Student: The target is the preprotein translocase subunit SecB from Bacteroidota: MKIQLENWKVLKLNFTSNEEVNTKENSFDLKTGHFYPEDELDTFGIGFEIEINDKRFDLNIETVFMFKLDKNISEEFKLSNFPKINAPAIAFPYLRAYISNLTLQSGFEPIMLPSINFVNLAEDKK

The starting nanobody, numbered sequentially along its chain, is: QVKLEESGGGLVQAGGSLRLSCAASERLSILSAVAWFRQAPGAEREFVAVILLIGDRIYYADSVKGRFTISRDNAKVTVYLQMNNLKREDTAVYFCAVGRDGRSVRNPEYYDYWGQGTQVTVSS

Here is the predicted structure of the unmutated complex.
């Protein structure tokens, strides 16, 4: 079974610089999800929704990553760890690099998001 | 905790139209799936339609395809089900549901939040 990241997009981007130093601690909140297009039986999507609160700016980004298999997706695949853990882990570095470049090109020192443990993130979902 | 309120049900003649609304108590994440299910007396809940907020991907049950249209407002707070050319077999309580697990959007077990339902009755 061959699985490839086919493409990805930024669906929503809100970037607001703070004119004064923010008194809040720097933080981020990452949410992930997956879905299966019914009209594309060999394809699934991974979504990221990230909110970043930095002293100098606030950033909200929504993205989608489309993966394609060399065969139709089975119910066993949907229940497996691949869509919950492996696919987000494959996709996340693209988002991390995008955010780093976005913040740098916006006149700030670039943000370097940490490595994410998607095993733990998947276990915390209800 | 998301609360869902359905509205727009009622009595309508066969061939008529109704528009159902599902209002969420808060803005929904783009990672949400919002679905309509229906339940006739003595039957199990049946999938009707779903919108995946990421990319506005929409799917319908075969029995309603071409007659029903799911949509949402720009604020991502209200989801609508436009039901045209209604038939007697569409008579049911219609439920709105919200979930984030994308494994099977047609399966009610994967939805976390449910409304109380709104009755749709189609007369001859």
């Amino acid at each position: 079974m061959k699985i490839q990241l086919e493409n990805w997009k930024v669906l929503k981007l809100n970037f607001t610089s703070n004119e004064e130093v923010n008194t809040k601690e720097n933080s981020f909140d990452l949410k992930t999800g997956h879905f299966y297009p019914e009209d594309e039986l060999d394809t699934f999507g991974i979504g990221f929704e990230i909110e970043i609160n930095d002293k100098r700016f606030d950033l909200n980004i929504e993205t989608v990553f489309m993966f394609k298999l060399d065969k139709n997706i089975s119910e066993e695949f949907k229940l497996s760890n691949f869509p919950k853990i492996n696919a987000p882990a494959i996709a996340f570095p693209y988002l991390r690099a995008y955010i780093s470049n976005l913040t740098l090109q916006s006149g700030f020192e670039p943000i370097m998001l940490p490595s994410i443990n998607f095993v733990n993130l998947a276990e915390d979902k209800k | 905790q998301v609360k869902l309120e359905e509205s727009g049900g009622g009595l309508v003649q066969a061939g008529g139209s109704l528009r159902l609304s599902c209002a969420a108590s808060e803005r929904l994440s783009i990672l949400s799936a919002v679905a309509w299910f229906r339940q006739a007396p003595g039957a199990e809940r049946e999938f009707v339609a779903v919108i995946l907020l990421i990319g506005d991907r929409i799917y319908y049950a075969d029995s309603v395809k071409g007659r029903f249209t799911i949509s949402r407002d720009n604020a991502k707070v209200t989801v609508y089900l436009q039901m045209n050319n209604l038939k007697r077999e569409d008579t049911a309580v219609y439920f709105c549901a919200v979930g984030r697990d994308g494994r099977s959007v047609r399966n009610p077990e994967y939805y976390d939040y449910w409304g109380q339902g709104t009755q749709v009755t189609v007369s001859s």

Tutor: All structures and binding effects here are computed predictions, with no experimental measurements behind them.

Student: What happens with Leu52→Ala and Tyr59→Lys in CDR2?

Tutor: Leu52 rests against the target's Phe35, while Tyr59 lies along its Pro37 and Glu38 and hydrogen-bonds to the Glu38 backbone. Predicted binding is greatly reduced, and no reliable pose emerges. Losing both nonpolar surfaces may be responsible, but the substitutions cannot be judged separately.

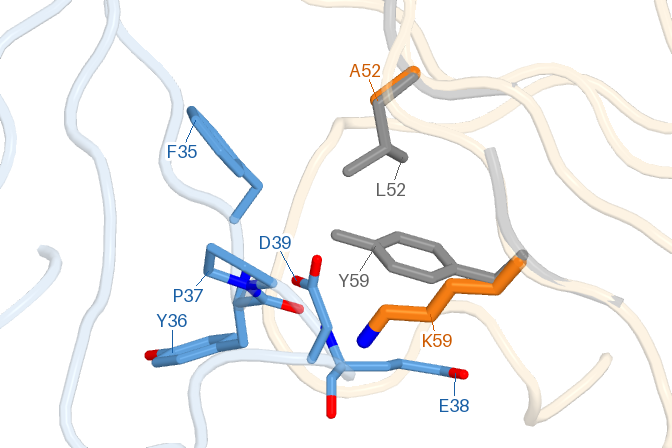
Leu52→Ala and Tyr59→Lys laid onto the earlier pose near target Phe35, Pro37 and Glu38, with old side chains gray, new ones orange and target residues blue. Here and below, any dashes link polar atoms that lie close in one sampled model; the description keeps to bonds found in a majority of the models.

Student: How about Ser29→Phe in CDR1 with Ile54→Leu in CDR2?

Tutor: Ser29 hydrogen-bonds to the target's Glu49, and Ile54 nestles among its Leu11, Phe35 and Val64. Predicted affinity falls sharply, with the binder's placement uncertain. Phenylalanine cannot make serine's hydrogen bond, and leucine branches differently from isoleucine, so either could spoil the fit.

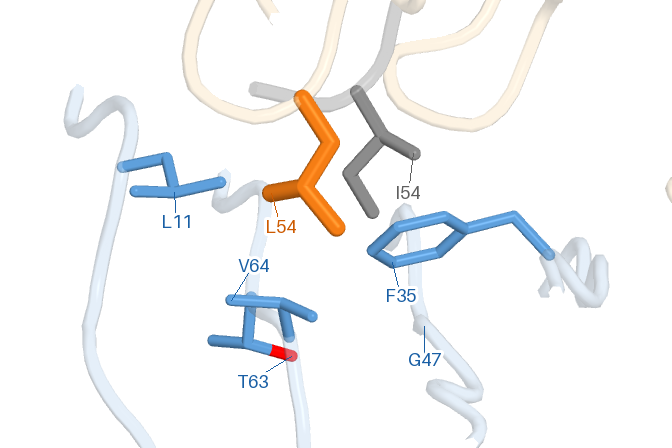
Ile54→Leu beside target Leu11, Phe35 and Val64.

Student: And Gly102→Asp with Asp112→Ile, in CDR3?

Tutor: Gly102 makes a backbone-to-backbone hydrogen bond with the target's His34; Asp112 has no lasting contact. The modelled interaction gets weaker, and the pose is unresolved. A side chain at 102 might obstruct the close approach of the backbones, though Ile112 could also matter.

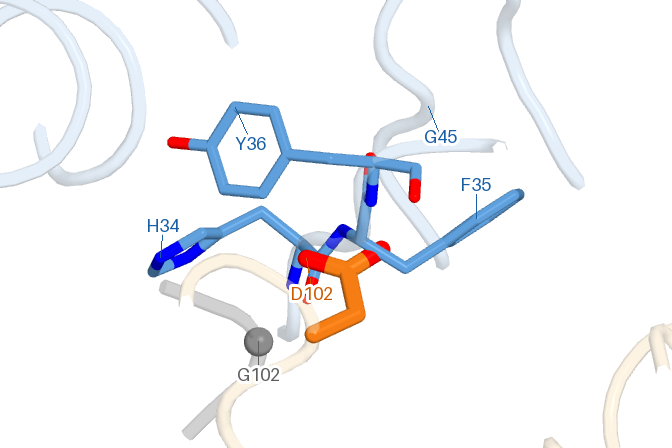
Gly102→Asp laid onto the earlier pose near target His34, Phe35 and Tyr36.

Student: What about Ser29→Val with Val105→Lys?

Tutor: Ser29 has its hydrogen bond to the target's Glu49, and Val105, in CDR3, only grazes the target's Glu38. Predicted binding is much reduced, without a dependable pose. Both replacements of Ser29 remove its hydroxyl, which suggests that group is useful, but each comes with a second substitution.

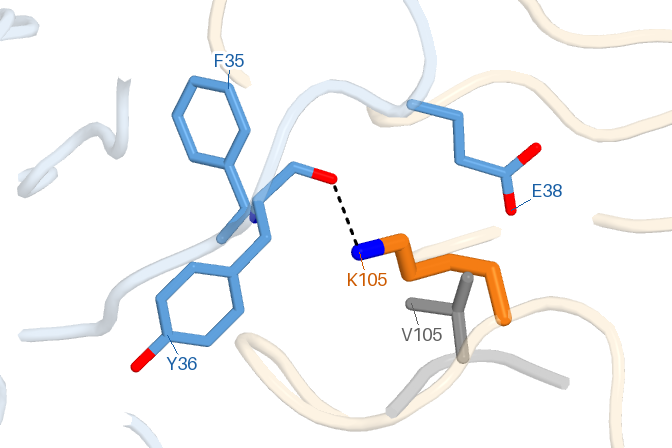
Val105→Lys near target Phe35, Tyr36 and Glu38.

Student: What does Arg106→His do alone?

Tutor: Arg106, in CDR3, leans against the target's Glu38 and forms a salt bridge with it. Predicted binding is essentially unchanged. Histidine still touches Glu38 and hydrogen-bonds to it, so a polar partner seems sufficient without a full positive charge. The starting design remains the current lead.

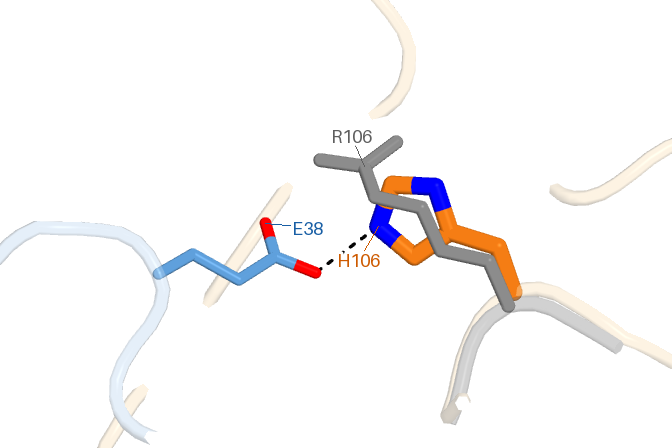
Arg106→His beside target Glu38.

Student: And Tyr110→Lys?

Tutor: Tyr110, also in CDR3, just brushes the target's Leu79. Predicted affinity holds about level. Lysine finds no stable contact, and the binder's Arg103 no longer sits near the like-charged Lys84 of the target. Position 110 looks peripheral, and the substitution is not kept.

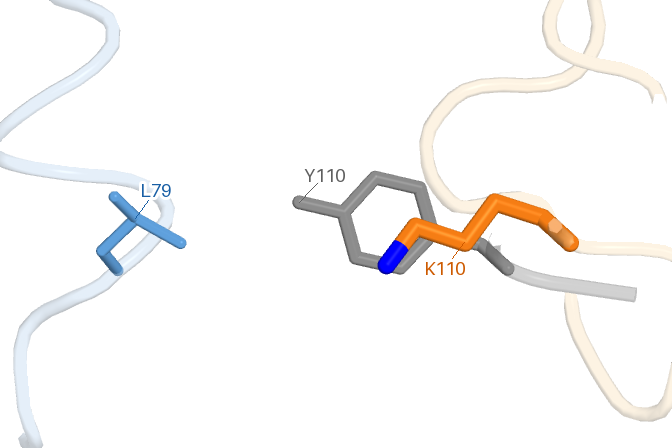
Tyr110→Lys near target Leu79.

Student: What comes of Ile30→Glu with Arg57→Tyr?

Tutor: Ile30, in CDR1, touches the target's Glu62, and Arg57, in CDR2, lies over its Phe35 and Pro37. Predicted binding is reduced, and the complex has no trustworthy pose. Glutamate would bring negative charge toward the target's Glu49 and Glu62, making repulsion plausible, although this pair does not isolate it.

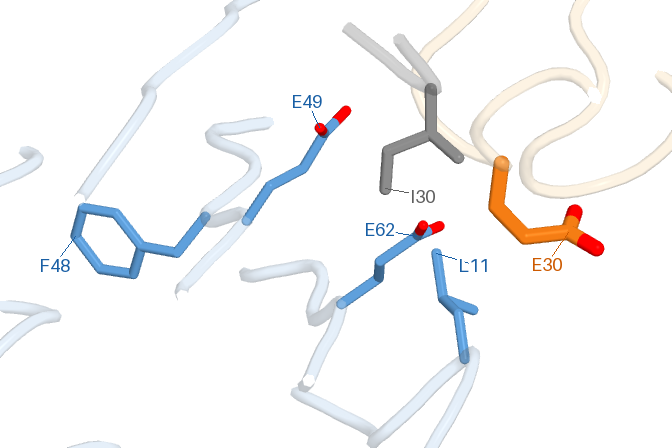
Ile30→Glu near target Glu49 and Glu62.

Student: How do Leu31→Asn and Arg100→Tyr fare?

Tutor: Leu31, in CDR1, covers the target's Lys31, Thr32, Gly33 and Gly47. Arg100, in CDR3, skims its Lys31, Thr32 and Lys125. The modelled interaction gets stronger, and this design becomes the current lead.

Asn31 touches the target's Thr32 and Gly33 and hydrogen-bonds to the Gly33 backbone, while Tyr100 makes no persistent contact. The binder's Arg27 gains a salt bridge to the target's Glu49, and Arg103 is again clear of target Lys84. An amide suits exposed backbone, and removing arginine near lysines may ease repulsion, so either substitution could contribute.

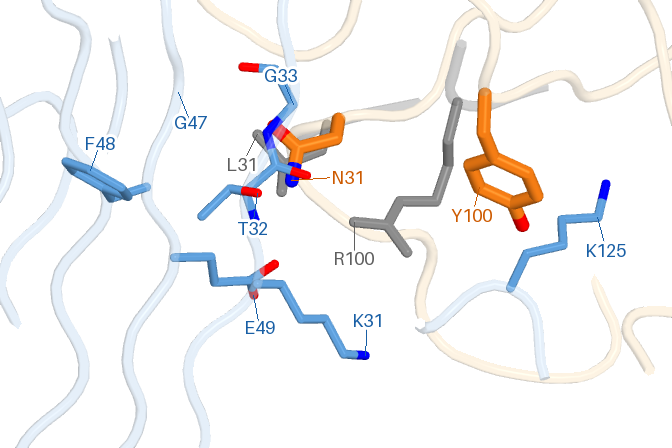
Leu31→Asn and Arg100→Tyr with target Lys31, Thr32, Gly33 and Lys125.

Student: From that lead, what about Arg27→Pro with Ile54→Thr?

Tutor: Arg27, in CDR1, sits near the target's Lys12 but forms salt bridges with its Glu49 and Glu62. Ile54 now contacts the target's Phe35, Gly47 and Val64. There is a large fall in predicted affinity. Proline has no stable contact, and threonine retains only Phe35. The lost charge pairing and the poorer filling of a hydrophobic patch are both likely costs.

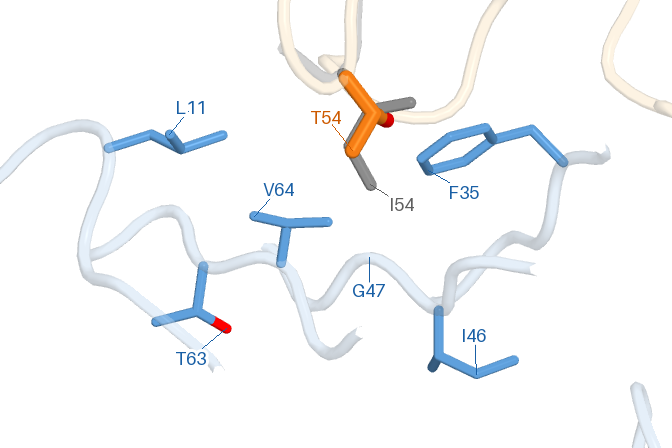
Ile54→Thr near target Phe35, Gly47 and Val64.

Student: And Tyr59→Leu with Arg103→Leu?

Tutor: Tyr59 lies against the target's Glu38 and bonds to its backbone; Arg103, in CDR3, rests on the target's Lys78 and Leu79. The modelled interaction gets far weaker, with no settled pose. Leucine cannot supply tyrosine's hydrogen bond, which may explain part of this, but the effect of Leu103 is unknown.

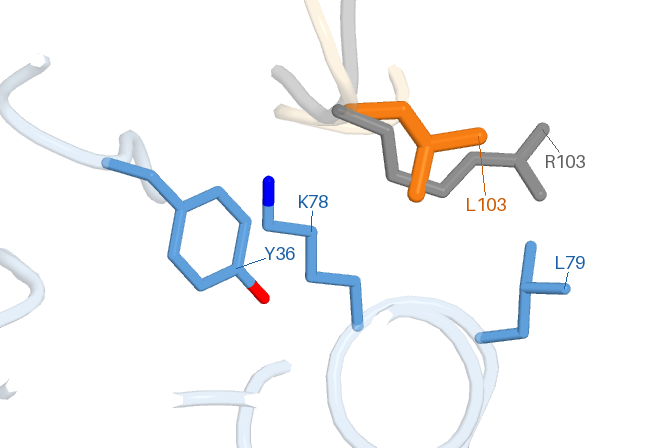
Arg103→Leu near target Tyr36, Lys78 and Leu79.

Student: What happens with Leu52→Tyr and Tyr59→His?

Tutor: Leu52 meets the target's Phe35, and Tyr59 has that same hold on its Glu38. Predicted binding is reduced. Tyr52 still touches Phe35 and His59 still touches Glu38, but the hydrogen bond to the backbone disappears. Histidine is probably too short to make it, though the extra bulk at 52 may also count.

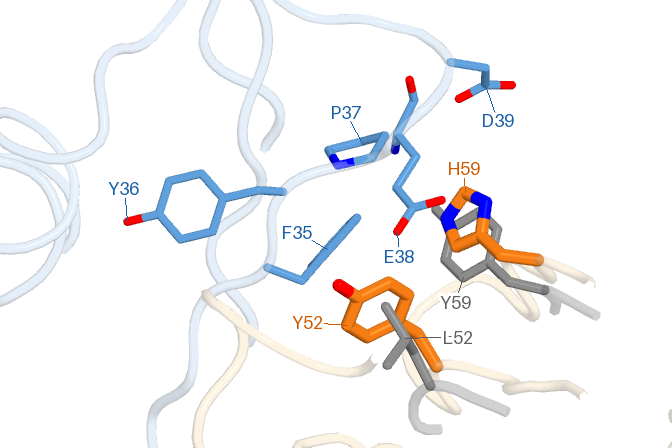
Leu52→Tyr and Tyr59→His beside target Phe35, Pro37 and Glu38.

Student: And Leu52→Val with Val105→Ala?

Tutor: Leu52 is against the target's Phe35, and Val105 is at the fringe of its Glu38. Predicted affinity stays much the same. Val52 preserves the Phe35 contact, while Ala105 has no regular partner. Both positions seem to tolerate this trimming, and the current lead stays as it is.

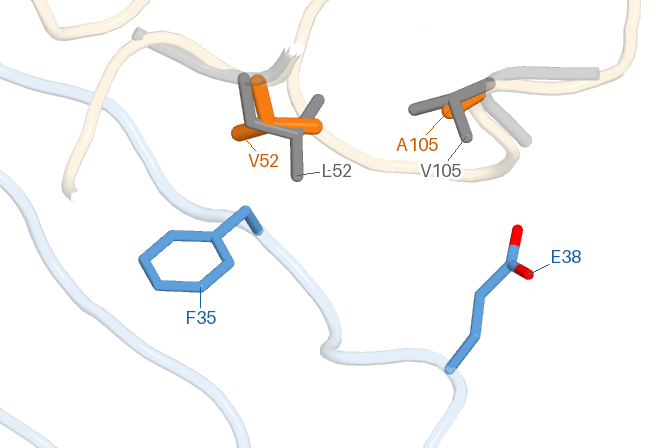
Leu52→Val and Val105→Ala near target Phe35 and Glu38.

Student: What does Asp101→Thr do?

Tutor: Asp101, in CDR3, has no consistent contact with the target. Predicted binding is improved, making this the current lead. Thr101 hydrogen-bonds to the backbone of the target's His34 and touches its Phe35. Threonine's hydroxyl and methyl group probably suit this mix of backbone and aromatic ring better than a carboxylate does.

Other contacts shift too. The binder's Ile30 reaches target Gly47 and Phe48, and Ile54 reaches target Gly33. Meanwhile the binder's Ser29 loses its bond to Glu49, Asn31 its close fit against Gly33, and Arg103 its contact with Lys78, so that serine bond is evidently not essential.

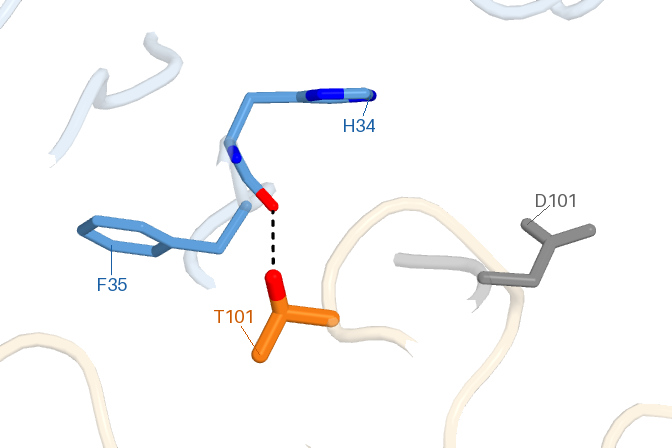
Asp101→Thr beside target His34 and Phe35, with the old binder laid onto the new pose.

Student: What about Ala33→Gln with Arg57→Tyr?

Tutor: Ala33, in CDR1, makes no sustained contact, and Arg57 now touches only the target's Phe35. Predicted affinity rises, and both substitutions enter the current lead. Gln33 also stays off the target, while Tyr57 spans its Phe35 and Pro37. The binder's Ser29 and Asn31 recover their lost contacts, Tyr59 reaches target Pro37, and the contacts just gained by Ile30 and Ile54 go.

An aromatic ring plausibly suits the phenylalanine and proline surfaces, though Gln33 might help indirectly. This also points toward Glu30 as the problem in the earlier Tyr57 design, although the background differs.

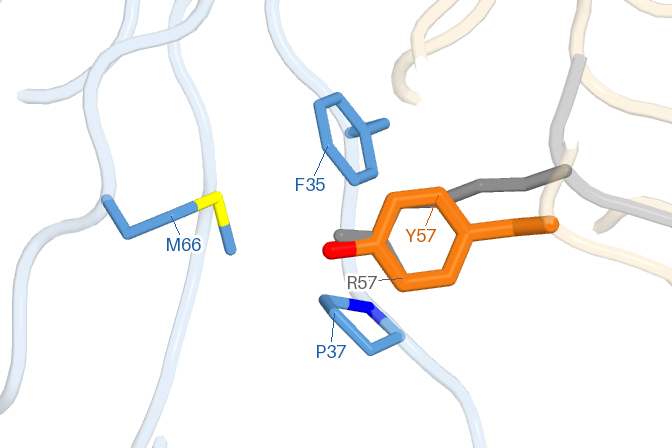
Arg57→Tyr near target Phe35, Pro37 and Met66.

Student: And Leu53→Asn with Thr101→Ser?

Tutor: Leu53, in CDR2, has no stable target contact; Thr101 engages the target's His34 backbone and Phe35. Predicted binding is greatly reduced. Asn53 remains out of contact, and Ser101 only grazes His34. The binder's Gly102 loses its backbone bond to His34, and Ser29 and Asn31 lose contacts again, although Ile30 reaches target Phe48 and Arg103 target Tyr36. Threonine's methyl group may steady CDR3, but Asn53 could also disturb CDR2.

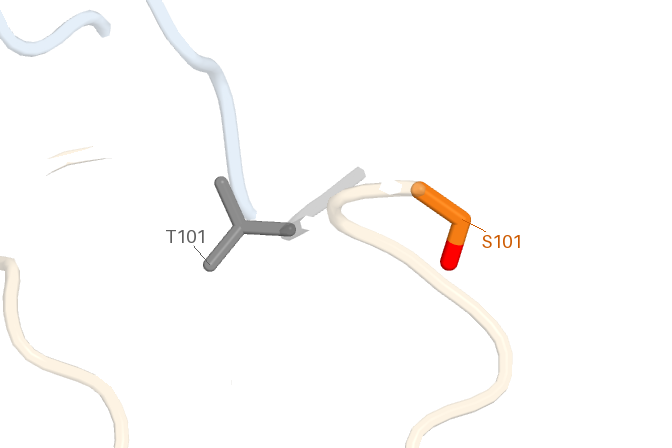
Thr101→Ser with the old binder laid onto the new pose and no target residue close enough to draw.

Student: Which design is best overall?

Tutor: The one carrying Leu31→Asn, Ala33→Gln, Arg57→Tyr, Arg100→Tyr and Asp101→Thr. Its predicted binding is greatly improved over the start, and its interface is modelled with confidence.

Its sequence is: QVKLEESGGGLVQAGGSLRLSCAASERLSINSQVAWFRQAPGAEREFVAVILLIGDYIYYADSVKGRFTISRDNAKVTVYLQMNNLKREDTAVYFCAVGYTGRSVRNPEYYDYWGQGTQVTVSS

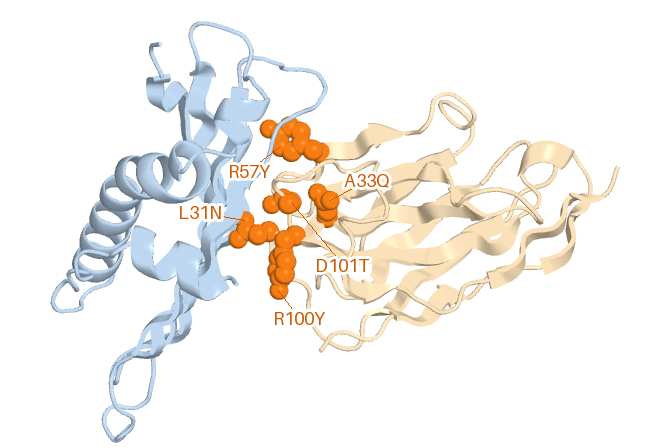
The whole final complex, with the target pale blue, the binder pale orange and side chains that differ from the start as orange spheres.

Student: So what does this target want from a binder?

Tutor: The predictions favor hydrogen bonds to the backbone of the target's Gly33 and His34, made by the binder's Asn31, Thr101 and Gly102. Threonine at 101 has the clearest support, since it is introduced alone.

They also favor nonpolar cover for the target's Phe35, Pro37 and Val64: leucine or valine at binder position 52, isoleucine at 54, and tyrosines at 57 and 59, the latter also bonding to the target's Glu38 backbone.

The target's acidic side chains take polar or positive partners. Glu38 pairs with arginine or histidine at binder position 106, Glu49 with the binder's Ser29, and Glu62 with its framework Lys76, while Ile30 lies against both Glu49 and Glu62.

The predictions argue against an acid at binder position 30 or 102, nonpolar residues at 29, proline at 27, serine at 101, and replacing Ile54 or Tyr59. Each of those warnings comes from paired substitutions, so the individual blame remains an inference.